Shaping a helical minibinder against a Nitrospirota helix-turn-helix protein

Aromatic and aliphatic side chains lie among charged and polar ones at this site, so a binder must cover greasy surface without stranding groups that need hydrogen-bond partners. The target is a DNA-binding HTH domain-containing protein from a Nitrospirota bacterium, possibly just one domain of it, and the binder is a 72-residue miniprotein. All structures and binding changes here come from computer prediction, not from experiment.

Target sequence: MPEDLPLEIRRYDKEYFGFIREGLPQLDERGVDIEKVIENLEKSYLLQALDRAKGVKTEAAKLLNLSFRSFRHRLHKYGIR

Starting binder: SKSVRQRANDAILDAVSAKNNFLIAAYNRRVAAGAKPLSPEDEKELEALRKRVRESIRRARRAVEEYERRQQ

Predicted complex (target, then binder):
Amino acid sequence: MPEDLPLEIRRYDKEYFGFIREGLPQLDERGVDIEKVIENLEKSYLLQALDRAKGVKTEAAKLLNLSFRSFRHRLHKYGIR
Amino acid sequence: SKSVRQRANDAILDAVSAKNNFLIAAYNRRVAAGAKPLSPEDEKELEALRKRVRESIRRARRAVEEYERRQQ
């Protein structure tokens, strides 16, 4: 799966981490979209776990400390096959 | 009107969202295709999403740079 990702996307990941390394969006008087923050974080970890587990969902679930059923539910929630 | 911090926050969230949308689409289409090459339609759709990722990263970079400039 990692070798299936386009090289330019892997380069985007490097640049993206480089300029946002101070962490999550900062809360101010106008607030932050907490649902979007949580959704982005969950999708990102689900995709990283699948990548590290080479598509093996039972192993990916273990990497996230989730039961297999819970992991599949979250994949379904985001349309990840 | 949004603050400079809020614009930077929104742009970062949009860039992460665009990246995740591309990765999910690429993963799903690769799974469906198996060993076969992706169809021209799939490649066109993935390229459109890839362009959105590039645009979102440019916007996020600009918004973060403006925020950092205002902090000096």

Each round makes substitutions in the incumbent, the best design so far, and is compared with it. Target residues are labelled as such, and all others belong to the binder.

Round 1 makes p.Arg5Ile/p.Phe22Met in helix 1. Arg5 rests against target Gln26, while Phe22 has no consistent partner. Computed binding goes up, and this design becomes the incumbent. Ile5 keeps the Gln26 contact, Met22 reaches target Tyr12, and a shift in pose brings Ala15, Val16 and Lys19 onto target Phe17. Better coverage of these rings may explain the gain, though neither substitution is isolated.

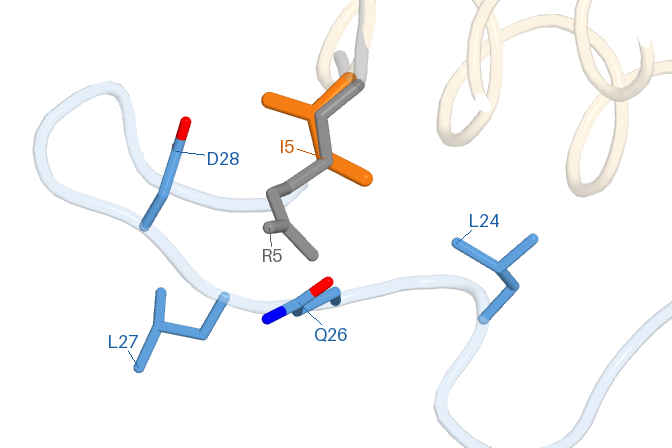
The p.Arg5Ile site near target Gln26 and Asp28, with the old side chain gray, the new one orange and target residues blue. Here and below, any dashes link polar atoms that lie close in one sampled model; only those that persist from model to model count as bonds in the text.

Round 2 tries p.Lys19Asp/p.Leu23Gln/p.Tyr27Leu along helix 1. Lys19 lies against target Tyr12 and Phe17, Leu23 against target Ile9 and Leu47, and Tyr27 against target Leu5, Leu50, Ile80 and Arg81. The variant underperforms badly in silico, with no reliable pose. Two polar groups on greasy surface, plus a lost ring, probably cost too much packing.

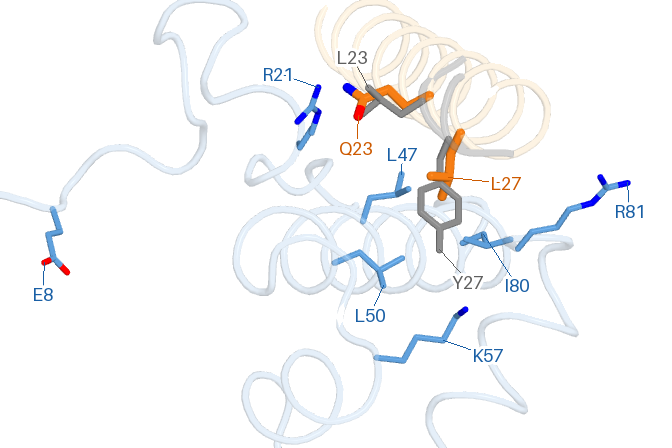
The p.Tyr27Leu/p.Leu23Gln sites, with target Leu47, Leu50 and Ile80.

In round 3, p.Asn28Trp/p.Glu68Asn touches both helices. Asn28, in helix 1, hydrogen-bonds to the backbone of target Gly79 and Arg81, and Glu68, in helix 2, forms a salt bridge with target Arg21. Computed binding drops sharply, and the placement becomes uncertain. Plausibly, an indole cannot reproduce the amide's bonds, and a neutral asparagine cannot replace the charge pair.

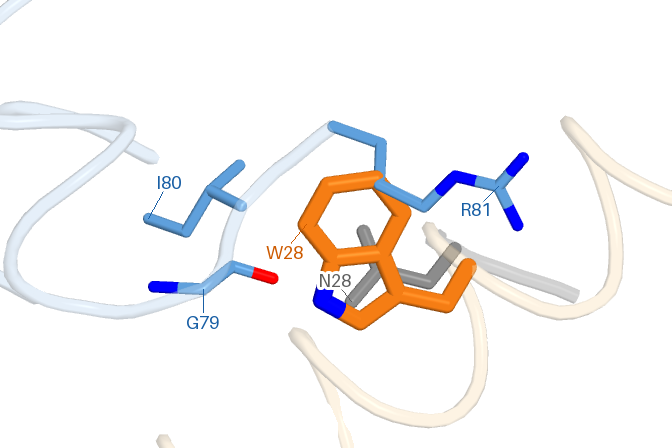
The p.Asn28Trp substitution overlaid on the earlier pose, beside target Gly79, Ile80 and Arg81.

Round 4 brings p.Lys19Ala/p.Leu23Pro/p.Arg30Lys to helix 1. Lys19 covers target Tyr12 and Phe17, Leu23 meets target Ile9 and Leu47, and Arg30 only grazes target Leu5. Computed binding falls steeply, leaving no trustworthy complex. Alanine removes a long packing chain, and proline, lacking a backbone NH, may distort the helix.

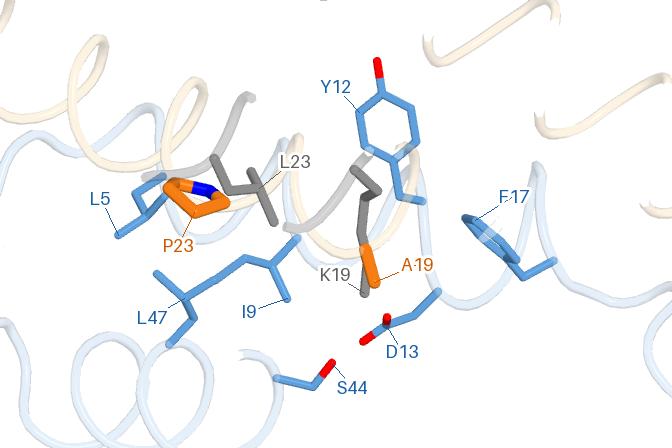
The p.Lys19Ala/p.Leu23Pro substitutions overlaid on the earlier pose, with target Ile9, Tyr12, Phe17 and Leu47.

Round 5 tests p.Gln6Glu/p.Val16Gln/p.Ser17Ile, also in helix 1. Gln6 leans on target Arg30, Val16 on target Phe17 and Asn40, and Ser17 brushes target Lys36 and Asn40. This design underperforms in silico. Glu6 stays on target Arg30, Gln16 hydrogen-bonds to target Tyr16, and Ile17 meets target Asn40. However, Leu13 loses its backbone bond to target Asn40 and Asp14 its salt bridge to target Lys36, which may outweigh the new contacts.

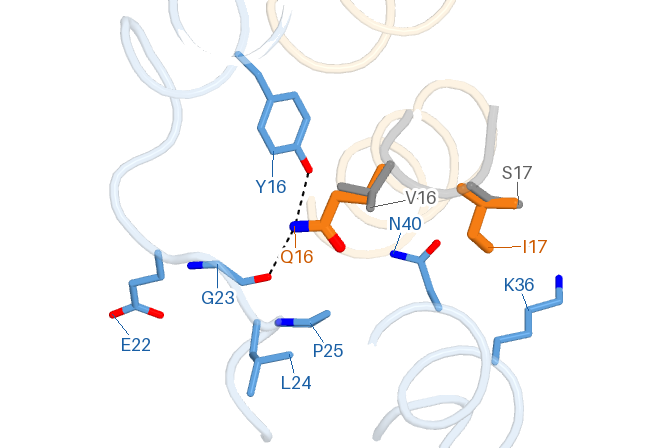
The p.Val16Gln/p.Ser17Ile sites, with target Tyr16, Lys36 and Asn40.

Round 6 introduces p.Lys2Leu/p.Ser17Thr/p.Ala32Val. Lys2, in the N-terminal loop, skims target Arg30, while in helix 1 Ser17 skims target Lys36 and Asn40, and Ala32 target Arg81. Computed binding goes down. Leu2 and Val32 now lie against those arginines and Thr17 hydrogen-bonds to target Asn40, but Asn20 leaves target Leu47 and Tyr67 loses its bond to target Gln26. The added bulk may disturb the fit elsewhere.

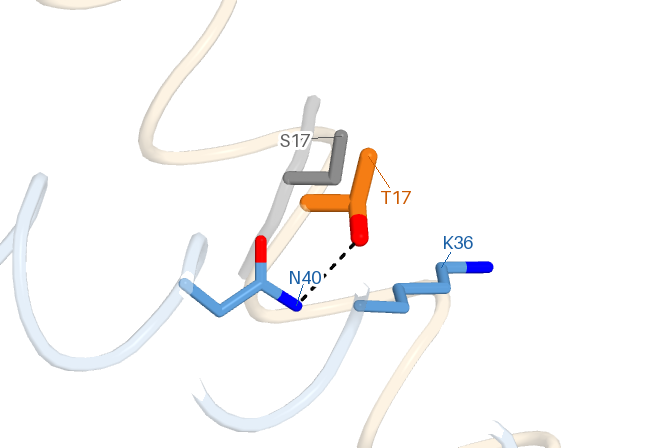
The p.Ser17Thr site beside target Lys36 and Asn40.

Round 7, p.Ile5Arg/p.Val16Ile/p.Met22Phe, restores two starting residues in helix 1 and enlarges a third. Ile5 contacts target Gln26, Val16 target Phe17 and Asn40, and Met22 target Tyr12. Computed binding is essentially unchanged, so the incumbent stays. Arg5 hydrogen-bonds to target Gln26 and pairs with target Asp28, Ile16 keeps valine's partners, and Phe22 loses target Tyr12. Gains and losses may cancel, and Ile5 and Met22 appear dispensable in this setting.

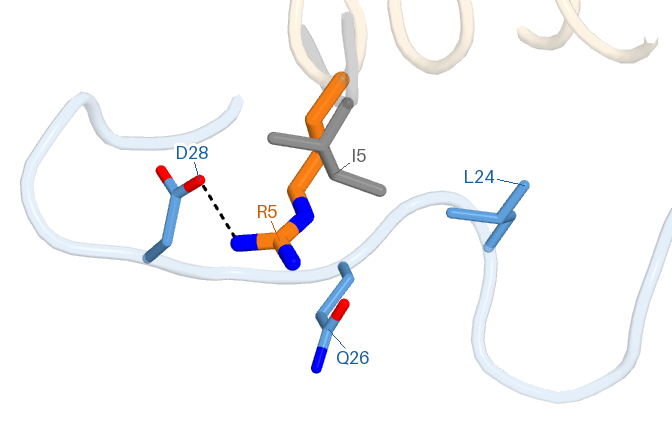
The p.Ile5Arg site, with target Leu24, Gln26 and Asp28.

Round 8 applies p.Asn21Trp/p.Val53Tyr. Asn21, in helix 1, hydrogen-bonds to target Lys43, and Val53, in helix 2, sits against target Tyr12. The pair underperforms by a wide margin in silico and yields no dependable pose. Large rings may crowd spaces that suit compact residues.

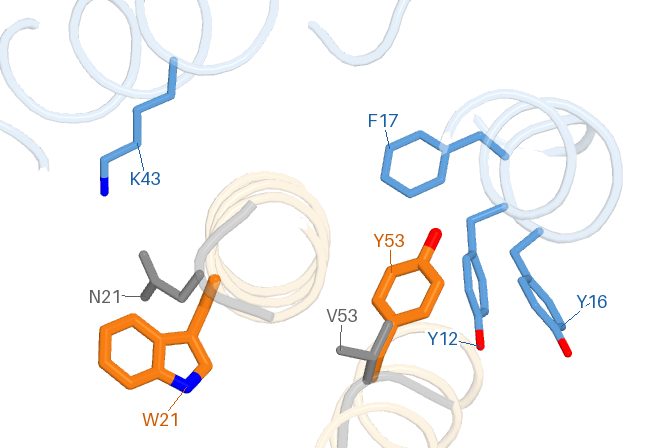
The p.Val53Tyr/p.Asn21Trp sites, with target Tyr12 and Lys43.

Round 9 makes p.Arg30Lys/p.Ala32Ser/p.Arg50Ile at lightly engaged positions. In helix 1, Arg30 grazes target Leu5 and Ala32 target Arg81; in helix 2, Arg50 grazes target Glu8 and Tyr12. Computed binding declines. Lys30 reaches target Met1, Ser32 hydrogen-bonds to target Arg81, and Ile50 meets target Leu5 and Pro6. Meanwhile Ile12 leaves target Ile20, and Ala15 and Val16 leave target Phe17, suggesting a poor trade of central packing for peripheral contacts.

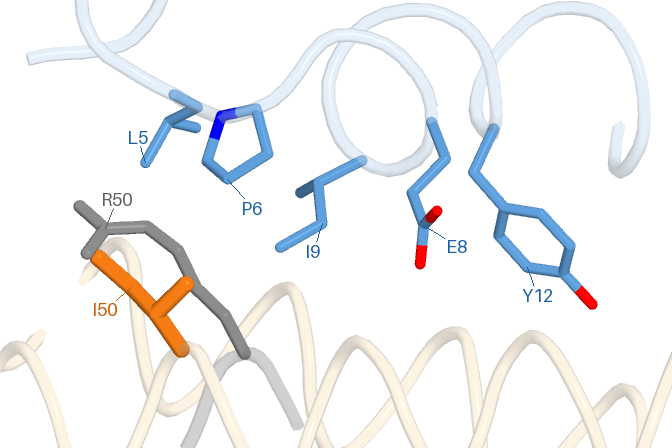
The p.Arg50Ile site, with target Leu5, Pro6, Glu8 and Tyr12.

Round 10 pairs p.Lys19Glu/p.Tyr27Ala in helix 1. Lys19 spans target Tyr12 and Phe17, and Tyr27 covers target Leu5, Leu50, Ile80 and Arg81. Computed binding plunges, and no pose is convincing. Alanine presumably leaves that patch bare, while glutamate may be repelled by nearby target Asp13.

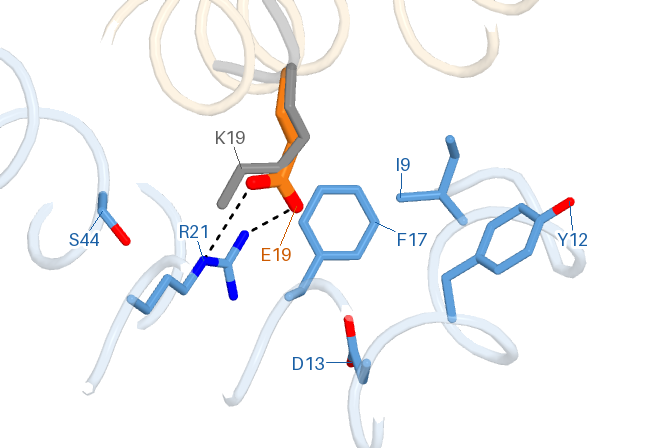
The p.Lys19Glu site, with target Tyr12, Asp13 and Phe17.

Round 11 combines p.Ile5Arg/p.Asn20Ile/p.Asn28Glu in helix 1. Ile5 touches target Gln26, Asn20 hydrogen-bonds to target Ser44 and the Asn40 backbone, and Asn28 to the target's C-terminal backbone. The design underperforms heavily in silico, without a settled pose. Arg5 is tolerated in round 7, so suspicion falls on the lost amides: isoleucine's side chain cannot hydrogen-bond, and glutamate's cannot donate to a carbonyl.

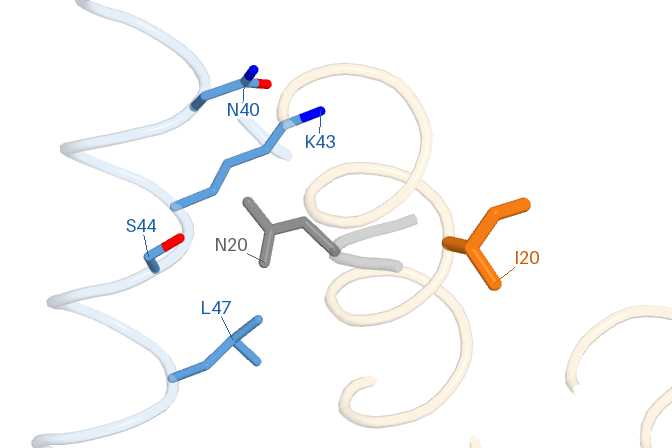
The p.Asn20Ile substitution overlaid on the earlier pose, with target Asn40, Lys43, Ser44 and Leu47.

Round 12 tries p.Ile5Tyr/p.Tyr27Asp near opposite ends of helix 1. Ile5 rests on target Gln26, and Tyr27 on the patch around target Leu50 and Ile80. Computed binding goes far down, and the complex is unresolved. A short carboxylate seems ill suited to that greasy patch, though Tyr5 may contribute.

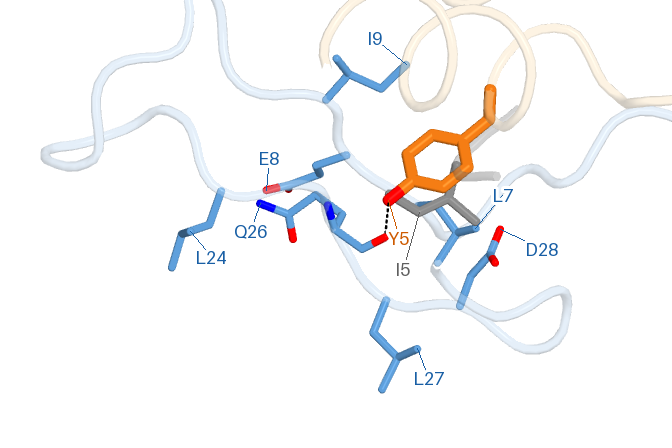
The p.Ile5Tyr site, with target Leu24, Gln26 and Asp28.

Round 13 places p.Asp14Asn/p.Ala15Gln/p.Ser17Ala in mid-helix 1. Asp14 forms a salt bridge with target Lys36, Ala15 abuts target Phe17, and Ser17 brushes target Lys36 and Asn40. A large fall in computed binding follows, with no credible pose. Neutralizing the aspartate and crowding the ring with glutamine are both possible causes.

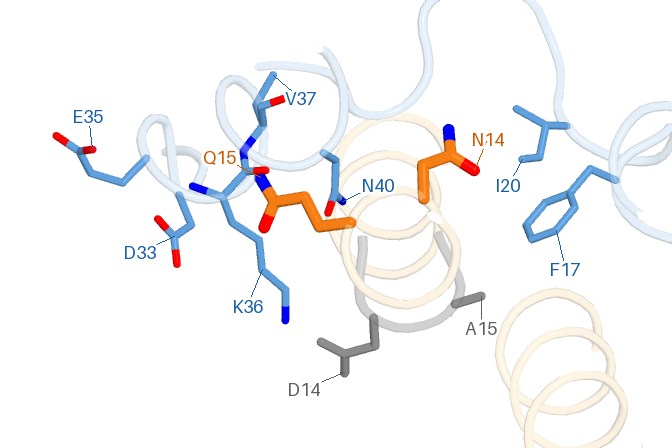
The p.Ala15Gln/p.Asp14Asn substitutions overlaid on the earlier pose, with target Phe17 and Lys36.

Round 14 tests p.Val16Ile/p.Met22Phe/p.Asn28Glu in helix 1. Val16 meets target Phe17 and Asn40, Met22 target Tyr12, and Asn28 the backbone of target Gly79 and Arg81. It underperforms severely in silico and cannot be placed reliably. Since round 7 tolerates the first two substitutions, albeit alongside Arg5, losing Asn28 is the likeliest cause.

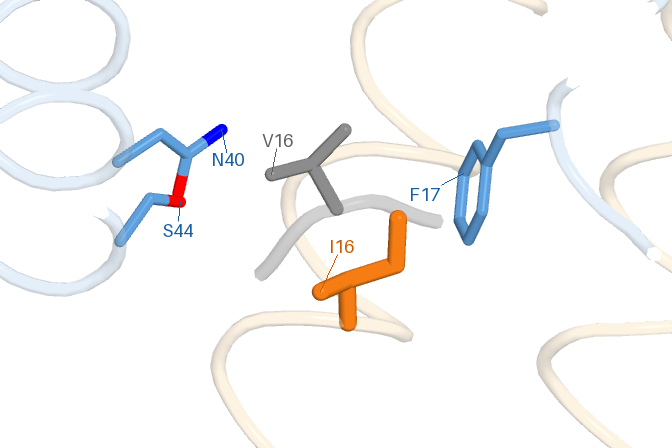
The p.Val16Ile substitution overlaid on the earlier pose, with target Phe17, Asn40 and Ser44.

Round 15 makes p.Lys19Met/p.Tyr27Met/p.Asn28Tyr in helix 1. Lys19 lies on target Tyr12 and Phe17, Tyr27 on the patch around target Leu50, and Asn28 bonds to the target's C-terminal backbone. Computed binding drops a long way, and the pose is uncertain. Hydrophobic replacements apparently do not make up for the charge, ring and amide removed together.

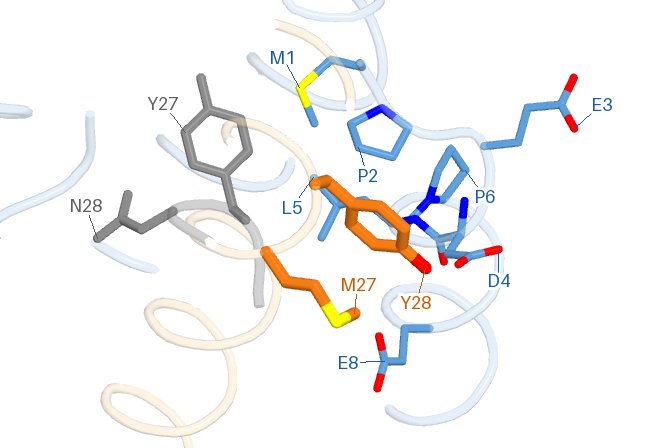
The p.Tyr27Met/p.Asn28Tyr substitutions overlaid on the earlier pose, with target residues including Met1, Leu5 and Glu8.

Round 16 introduces p.Lys2Tyr/p.Val16Ile/p.Tyr27Trp. Lys2, in the loop, skims target Arg30; in helix 1, Val16 meets target Phe17 and Asn40, and Tyr27 target Leu5, Leu50, Ile80 and Arg81. The variant outperforms the incumbent by a wide margin in silico and replaces it. Tyr2 remains marginal, Ile16 keeps valine's partners, Trp27 settles on target Leu50 and Gly55, and Ser3 gains a hydrogen bond to target Asp28. The broad indole may fit closely over the glycine, which has no side chain, but no variant isolates its effect.

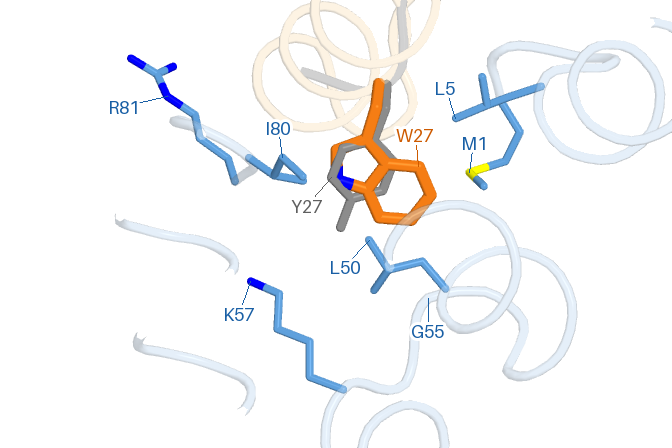
The p.Tyr27Trp site, with target Leu50, Gly55, Ile80 and Arg81.

This design is the overall best, with a confidently modelled interface and computed binding far above the start. It carries p.Lys2Tyr/p.Arg5Ile/p.Val16Ile/p.Phe22Met/p.Tyr27Trp.

Final binder: SYSVIQRANDAILDAISAKNNMLIAAWNRRVAAGAKPLSPEDEKELEALRKRVRESIRRARRAVEEYERRQQ

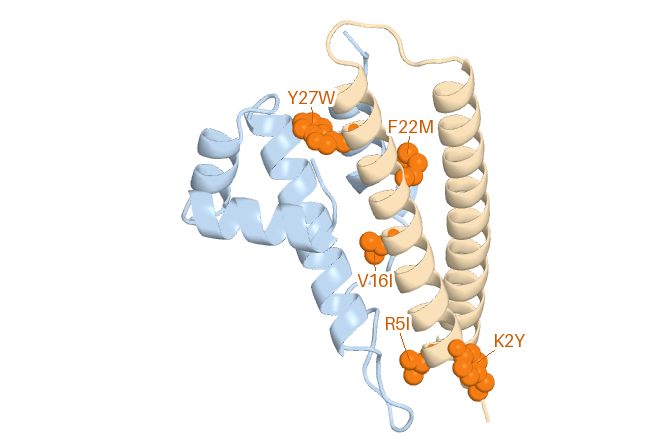
The final complex, with the target pale blue, the binder pale orange and side chains that differ from the start as orange spheres.

For this target, the predictions favor an interface carried mainly by helix 1, although every substitution is tested in combination. Its packing comes from small Ala15 and aliphatic Ile16 against target Phe17, the long Lys19 chain across target Tyr12 and Phe17, Leu23 against target Ile9 and Leu47, and a large aromatic at 27 over target Leu50. Its polar anchors are Asp14 with target Lys36, Asn20 with target Asn40 and Ser44, Asn21 with target Lys43, and Asn28 with the target's C-terminal backbone. Helix 2 adds compact Val53 on target Tyr12 and acidic Glu68 beside target Arg21.

The predictions disfavor variants that put acids at 19 or 27, shrink the ring at 27, place proline or glutamine at 23, or replace the anchoring asparagines. They also weigh against gaining contacts at the rim at the expense of central packing and hydrogen bonds.